Target, a Listeria protein with a MerR-type helix-turn-helix domain: MKGHELSKKLGIPVSTLHYYEKQGLIKPQRSENQYRIYTEHDIKLLKYILILKEAGFTLTEIKQVIYRYFHQEHDANCRAEAHLFFNQKIEELQQKIARYTNIIQIMADLPVMLGEENSQEIQAKNDVLVDAFFEQKEGK

Starting binder, an 86-residue minibinder: NPNKGRKLSKKTKKMVEKFAEELLALELETLDEEGIEYDEEDVRKGVAAAMKAVEEAYANNDLDDDQLLDVAFEAFMAFADDYENQ

Structure prediction before any mutation:
């Protein structure tokens, strides 16, 4: 698959494909005319890279994952590092989900708090959620 | 031919500039993530280097758009590598 076609398929600029190649994340083949040709392996790898980028991994962190995991350099130490690395990010994402869930609940109740019946009860419930939101930020 | 040392069409020049600006954005993001201090105006000179290289290559060769983007890419990344090694 050529770079322009892949760019359209994945919704990313061709410049991003070239940049990831420069960074050693992908290694497309070259045609006789020096066009980049991406294999199914390259496309699969690129999809994983894009997901990790969406999850908030830095390019350096993604390089570590690619080098250690997708190049078949596996031992017990490598697996332990991978578990720690991914678990930290998974926990960060779970905390973001919890925070957004609380924000959604607070926002959903704001119009009701301007309503007539049960507005005081809902306000008290929301005030608890608001306070809890900031206590989580202060940590333990 | 009065068009010796041909110049890029307006459309092609805009395409190459967009490509080089996208590379700049990626490079700045990488520098930020790595904690490397930089002057954005100095790194932006890579865009000018890419444009100059493309204009020179186009004037001397019959290149299609993909080949011009490769020229831009190599020139930008050569500049960026030199900048990071200062």
């Amino acid at each position: 698959m050529k770079g322009h076609e892949l760019s359209k398929k994945l919704g990313i600029p061709v410049s991003t494909l070239h940049y990831y190649e420069k960074q050693g994340l992908i290694k497309p083949q070259r045609s006789e005319n020096q066009y980049r040709i991406y294999t199914e392996h390259d496309i699969k790898l690129l999809k994983y890279i894009l997901i990790l980028k969406e999850a908030g991994f830095t390019l350096t962190e993604i390089k570590q994952v690619i080098y250690r995991y997708f190049h078949q350099e596996h031992d017990a130490n490598c697996r332990a590092e991978a578990h720690l690395f991914f678990n930290q990010k998974i926990e960060e994402l779970q905390q973001k989900i919890a925070r957004y869930t609380n924000i959604i609940q607070i926002m959903a109740d704001l119009p009701v708090m301007l309503g007539e019946e049960n507005s005081q009860e809902i306000q008290a419930k929301n005030d608890v959620l608001v306070d809890a939101f900031f206590e989580q930020k202060e940590g333990k | 031919n009065p068009n010796k040392g041909r110049k890029l069409s307006k459309k092609t020049k805009k395409m190459v500039e967009k490509f080089a600006e996208e590379l700049l954005a990626l490079e700045l993001e990488t520098l930020d993530e790595e904690g490397i201090e930089y002057d954005e105006e100095d790194v932006r000179k890579g865009v000018a280097a890419a444009m100059k290289a493309v204009e020179e290559a186009y004037a001397n060769n019959d290149l299609d758009d993909d080949q011009l983007l490769d020229v831009a890419f190599e020139a930008f990344m050569a500049f960026a590598d030199d900048y990071e090694n200062q």

The site centers on a helical stretch of the target that includes S15, T16, H18, Y19 and K22. Around it lie the strand residues R30, Y35 and R36, and a patch made of K53, T58, L59 and T60. The binder approaches mainly with helices 1 and 3.

All structures here, and all verdicts on binding, come from computation rather than measurement. Each variant changes the binder and is compared with the parent, the best design up to that point.

## Variant 1

Q: Binder F19 (helix 1) rests against target V14, S15 and H18, and F73 (helix 3) against target H18 and K22. True or false: F19->L + F73->Q is predicted to favor binding.

A: False; it is predicted to disfavor binding strongly, and the binder cannot be placed reliably. Removing both rings around target H18 may cost too much nonpolar contact, but neither change can be blamed alone.

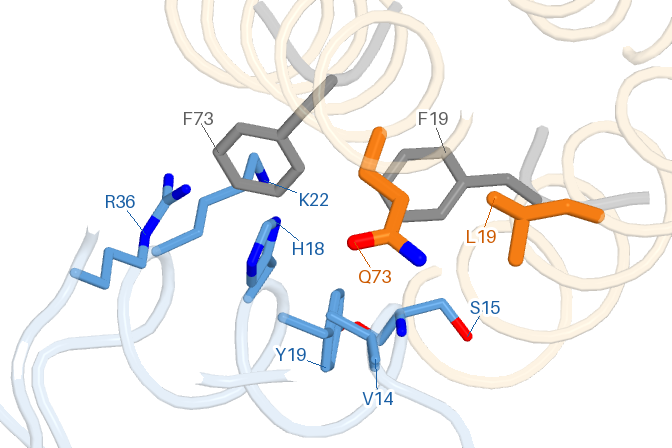
F19->L + F73->Q near target V14, S15, H18 and K22, with old side chains gray, new ones orange and target residues blue. The close-ups each come from a single predicted structure, whose polar contacts are dashed; the text counts only contacts that most of the models share.

## Variant 2

Q: Binder E34, on helix 1, hydrogen-bonds to target T60. Is E34->L predicted to harm or help the complex?

A: Harm it. L34 finds no lasting partner. Leucine's side chain cannot hydrogen-bond to the threonine, which probably explains the cost in this parent.

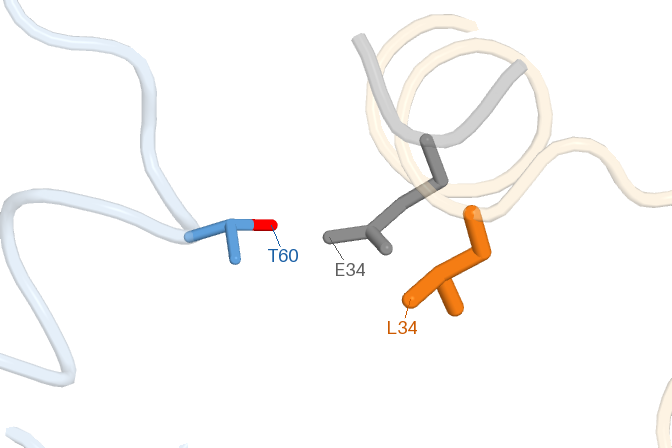
E34->L beside target T60.

## Variant 3

Q: On helix 1, binder E22 touches target P13 and hydrogen-bonds to S15, while binder E29 forms a salt bridge with target K53. Would E22->D + E29->L disrupt predicted binding?

A: Yes. The binder sits differently, and neither new residue holds a contact. Aspartate may be too short to reach target S15, and leucine has no charge to offer K53; either could matter.

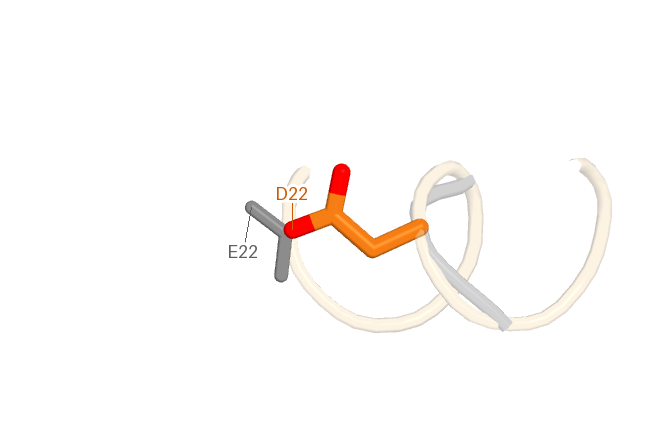
E22->D, with the old binder overlaid on the new pose and no target residue near enough to draw.

## Variant 4

Q: Binder E29 and E33 both pair with target K53, and E33 also touches target T58 and hydrogen-bonds to the L59 backbone. Is predicted binding lost with E29->M + E33->F?

A: Yes, it declines. The binder docks another way, with M29 unengaged and F33 against target Y35. Together the changes remove the negative charge facing K53, a plausible cause.

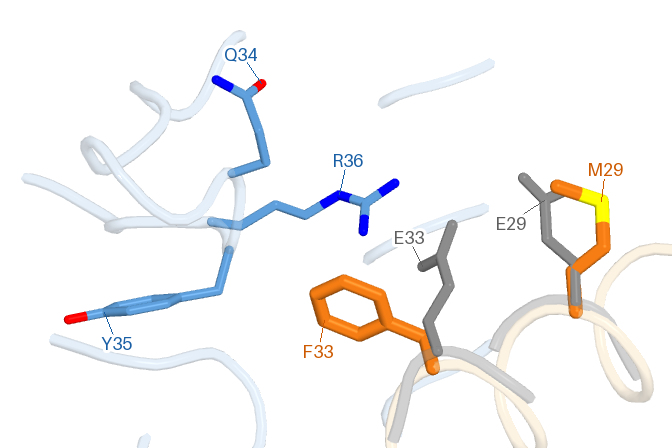
E29->M + E33->F near target Q34, Y35 and R36, with the old binder overlaid on the new pose.

## Variant 5

Q: Binder loop residue D64 hydrogen-bonds to target Y35, and binder F73 lies against target H18 and K22. What does D64->Y + F73->Y do to the modelled interaction?

A: It loosens it, leaving no trustworthy placement. The loop may miss its small hydrogen-bond acceptor, or position 73 may lack room for an added hydroxyl.

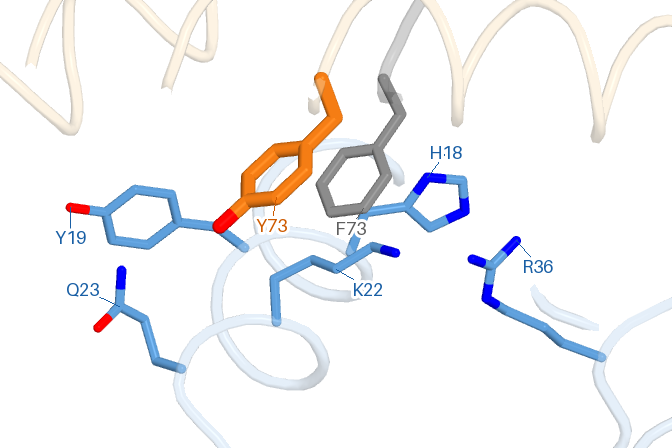
F73->Y near target H18, Y19, K22, Q23 and R36.

## Variant 6

Q: Binder L26, on helix 1, sits against target T16 and Y19. Which way does predicted binding move with L26->F?

A: Downward. The binder takes a different position, with F26 against target H18, Y19 and K22. The ring is probably too bulky for the space that leucine fills.

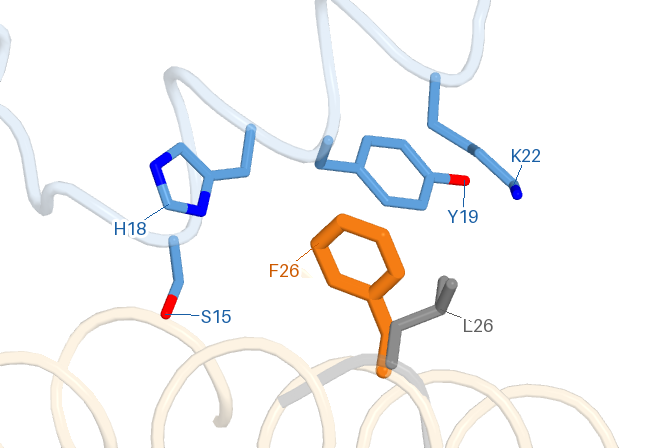
L26->F near target S15, H18, Y19 and K22, with the old binder overlaid on the new pose.

## Variant 7

Q: Binder E34 hydrogen-bonds to target T60, and binder F73 contacts target H18 and K22. True or false: E34->L + F73->L is expected to favor binding.

A: True, and this variant becomes the parent, carrying both changes forward. L34 only grazes target T60, while L73 keeps both of the ring's partners. Binder E74 gains a salt bridge with target K22 and binder E22 nestles against target S15, though binder F19 loses target V14.

Since E34->L alone was unfavorable, the gain likely comes from F73->L, although it is not tested singly. Leucine may fit better between target H18 and K22 while remaining nonpolar.

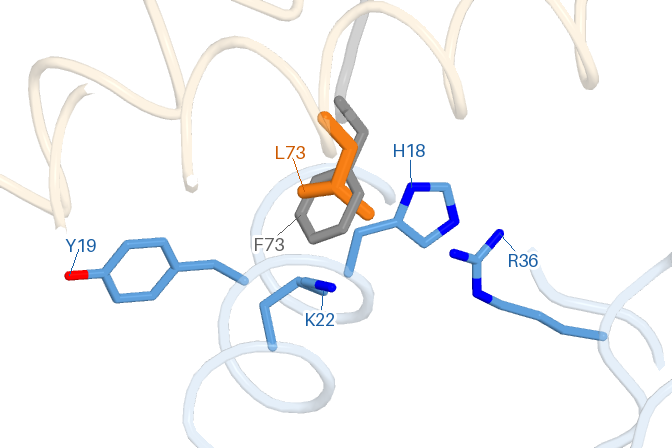
F73->L near target H18, Y19, K22 and R36.

## Variant 8

Q: Binder E33 engages target K53, T58 and L59, and binder E74, on helix 3, pairs with target K22. Is E33->G + E74->W harmful or helpful to the modelled complex?

A: Neither; it is roughly neutral, and the parent stays. The binder does reposition, leaving G33 without a partner and W74 against target T16, Y20 and K53. The large indole may make up for the lost salt bridges, but the new arrangement says little about what the original one tolerates.

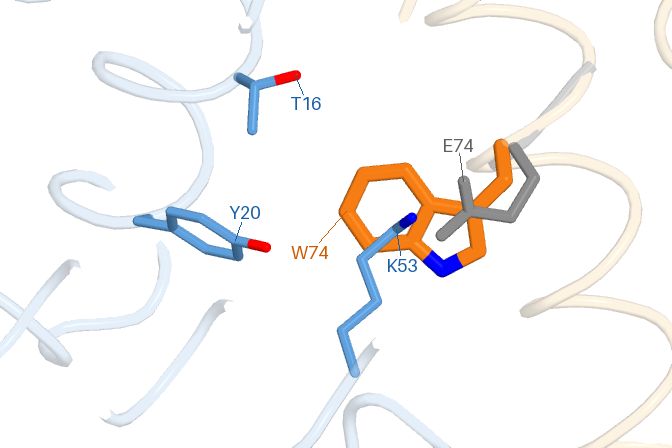
E74->W near target T16, Y20 and K53, with the old binder overlaid on the new pose.

## Variant 9

Q: Binder D66, on helix 3, leans on target Y35. Would D66->E disrupt predicted binding?

A: No, it looks undisturbed, and the parent is kept. E66 lies against the same tyrosine. The charge is unchanged, and there seems to be room for an extra methylene.

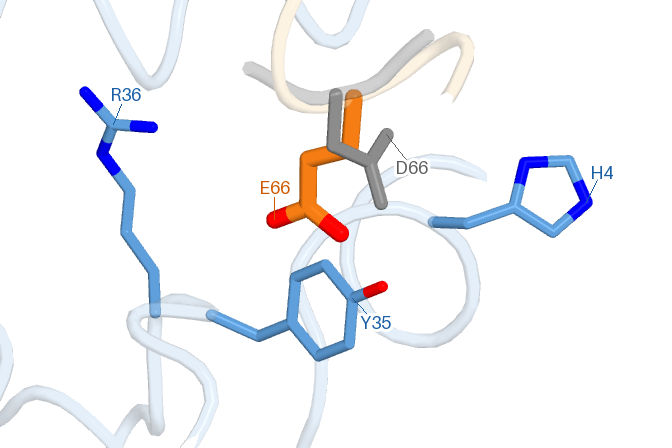
D66->E near target H4, Y35 and R36.

## Variant 10

Q: In this parent, binder E29 just brushes target K53, and binder L73 fits against target H18 and K22. Is predicted binding lost with E29->Q + L73->I?

A: Yes, it declines. Q29 still brushes K53, but I73 loses H18 and hardly reaches K22. Binder L26 also leaves target T16, while binder D66 gains a salt bridge with target R36. Isoleucine branches closer to the backbone and may fill the space poorly, though the charge lost at 29 could contribute.

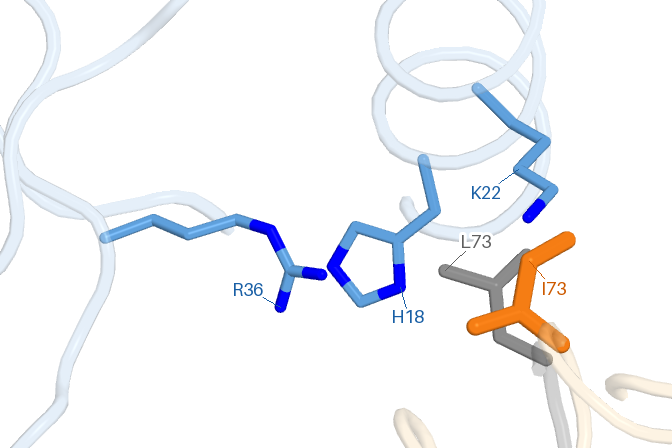
L73->I near target H18, K22 and R36.

## Variant 11

Q: Binder D66 rests on target Y35. What does D66->F do to the computed interaction?

A: It loosens it. The binder docks differently, and F66 makes only a glancing contact with target T60. Since glutamate is tolerated here, the position appears to prefer an acid to a bulky nonpolar ring, perhaps because target R36 is nearby.

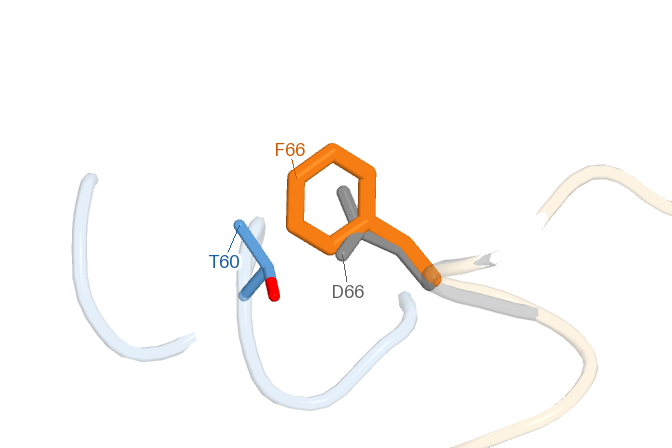
D66->F beside target T60, with the old binder overlaid on the new pose.

## Variant 12

Q: Binder F19 now contacts target S15 and H18. Which way does predicted binding move with F19->Y?

A: Upward, so this becomes the parent. Binder Y19 keeps both contacts, recovers target V14 and hydrogen-bonds to target H18. Tyrosine preserves the ring while adding a hydroxyl, which likely suits a surface that mixes nonpolar and polar groups.

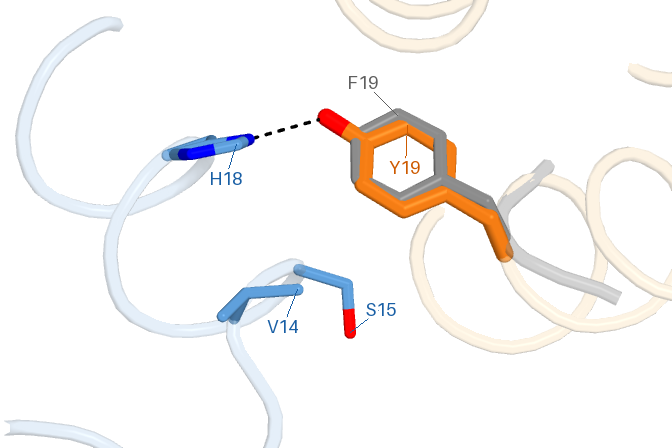
F19->Y near target V14, S15 and H18.

## Variant 13

Q: Binder N3, in a loop at the start of the chain, has no regular contact with the target. True or false: N3->K is predicted to favor binding.

A: False; predicted binding is about the same, and the change is not kept. K3 is equally unengaged, as expected away from the interface. A hydrogen bond appears between the backbone of binder L26 and target Y19, without evident benefit.

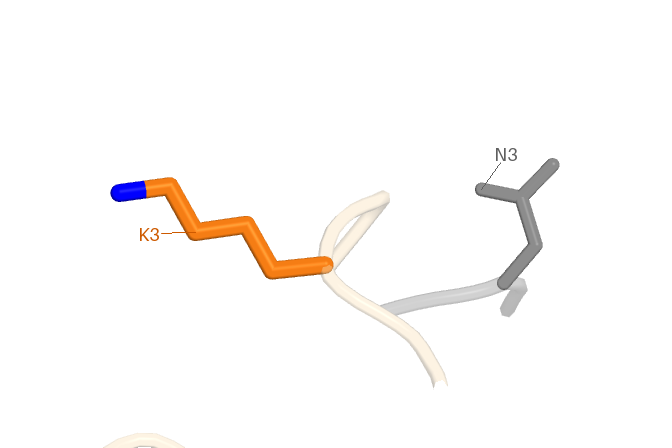
N3->K, with the old binder overlaid on the new pose and no target residue near enough to draw.

## Variant 14

Q: Binder D70, on helix 3, forms salt bridges with target R30 and R36. Is D70->S harmful or helpful to the predicted complex?

A: Very harmful. The binder shifts, S70 only skims target T58 and L59, and binder D64 and D66 both let go of target Y35. Neutral serine cannot balance the arginines, so D70 probably anchors this whole side of the interface.

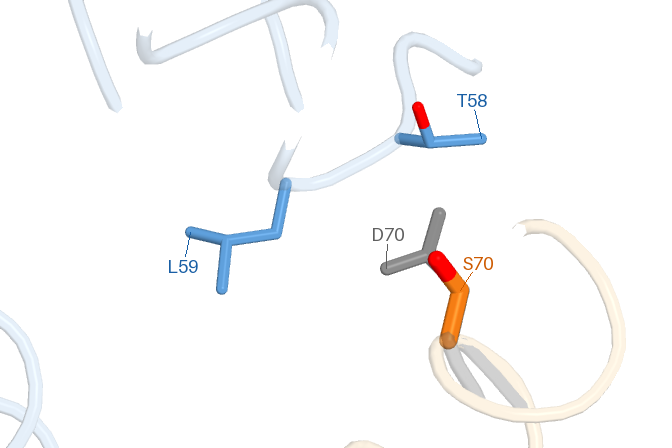
D70->S near target T58 and L59, with the old binder overlaid on the new pose.

## Variant 15

Q: Binder Y19 covers target V14, S15 and H18, hydrogen-bonding to the histidine, while binder L26 meets target T16 and Y19. Would Y19->M + L26->K disrupt predicted binding?

A: Yes, severely, and no dependable docking emerges. Methionine gives up both ring and hydroxyl, and lysine brings a charge to a nonpolar contact. Either or both could be responsible.

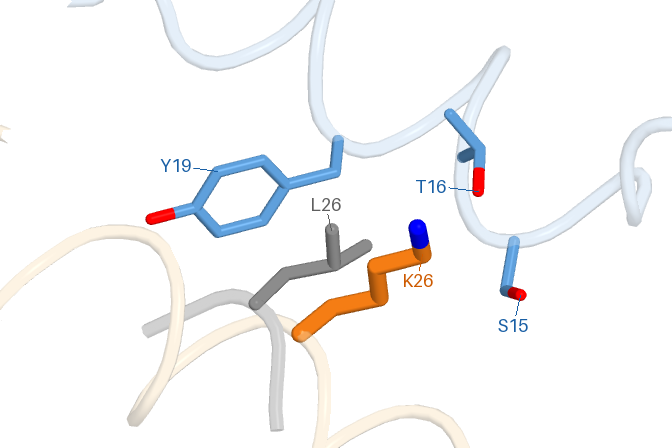
L26->K near target S15, T16 and Y19, with the variant overlaid on the parent's pose.

## Variant 16

Q: Binder E74 makes a salt bridge with target K22. Is predicted binding lost with E74->D?

A: No, it is preserved, and the parent remains. D74 forms the same bridge, presumably because the flexible lysine can reach either acid.

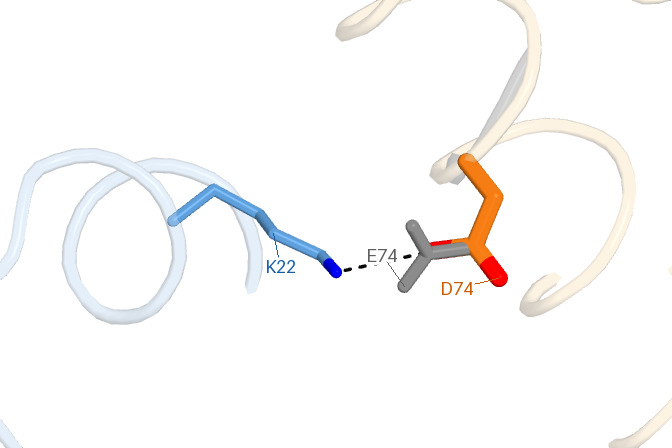
E74->D beside target K22.

## Variant 17

Q: On helix 1, binder L23 lies against target S15 and Y19, and binder E27 hydrogen-bonds to that tyrosine. What does L23->F + E27->D do to the modelled interaction?

A: It loosens it greatly. Both new residues touch target Y19, but F23 misses S15 and D27 makes no hydrogen bond. Binder E22 no longer presses against target S15, and the salt bridges from binder E33 to target K53 and binder E74 to target K22 break.

New contacts, including binder T30 with target L59 and binder D64 with target Y35, do not compensate. A larger ring and a shorter acid may together unsettle the fit around target Y19.

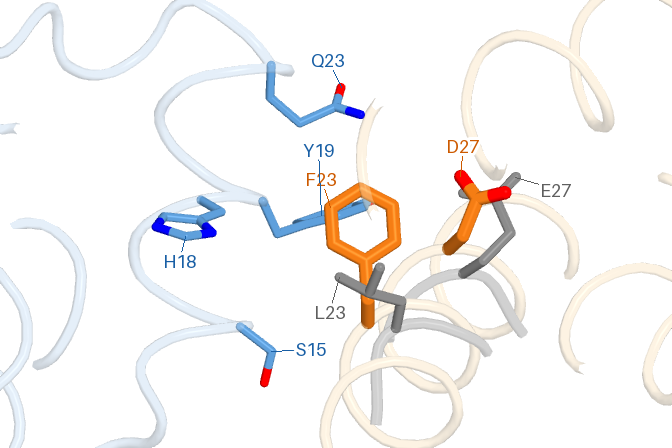
L23->F + E27->D near target S15, H18, Y19 and Q23.

## Variant 18

Q: Binder L23 contacts target S15 and Y19, and binder E27 hydrogen-bonds to the latter. Which way does predicted binding move with L23->P + E27->D?

A: Sharply downward, with no credible placement of the binder. Proline may distort helix 1. However, E27->D is shared with the previous variant and never tested alone, so it could contribute to both losses.

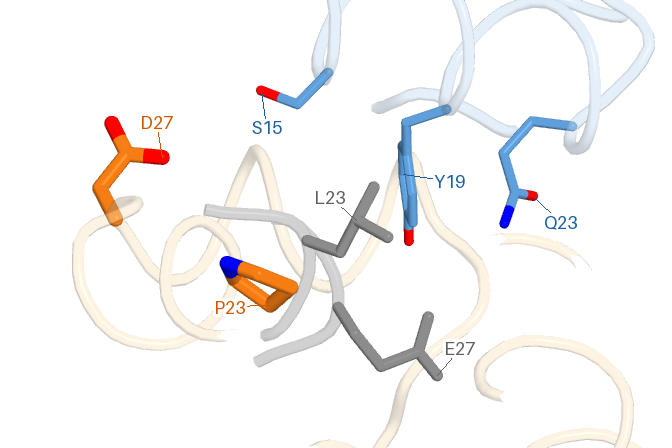
L23->P + E27->D near target S15, Y19 and Q23, with the variant overlaid on the parent's pose.

## The resulting design

Variant 12 is the best overall, carrying F19->Y + E34->L + F73->L. It is predicted to bind far better than the starting binder, and its interface is modelled with confidence.

Final sequence: NPNKGRKLSKKTKKMVEKYAEELLALELETLDELGIEYDEEDVRKGVAAAMKAVEEAYANNDLDDDQLLDVALEAFMAFADDYENQ

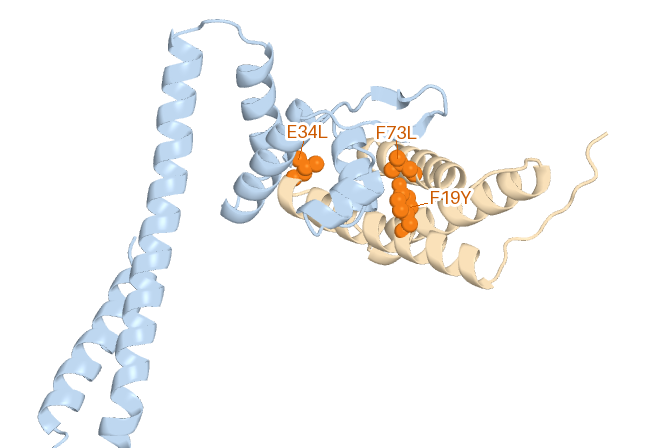
The whole final complex, with the target pale blue, the binder pale orange and side chains that differ from the start as orange spheres.

## What this target wants

At the center, the predictions favor closely fitted side chains. Tyrosine at binder position 19 covers target V14, S15 and H18 and adds a hydrogen bond, while leucine at 73 lies against target H18 and K22. Binder L23, L26 and M77 surround target Y19, and binder E27 and T30 hydrogen-bond to it. Binder E22 hydrogen-bonds to target S15.

Around that center, they favor acids facing the target's positive charges. The clearest case is binder D70 with target R30 and R36. Either acid serves at binder 74, opposite target K22, and at 66, beside target Y35, which also hydrogen-bonds to binder D64. Binder E29 and E33 pair with target K53, though they were changed only in combinations. Binder L34 is carried along with no demonstrated benefit of its own.

The predictions argue against removing the charge at binder 70 or placing phenylalanine at 26 or 66. With less certainty, because the changes came in pairs, they also discourage losing the ring at 19, replacing the leucines at 23 or 73, putting lysine at 26, and shortening the glutamates at 22 or 27.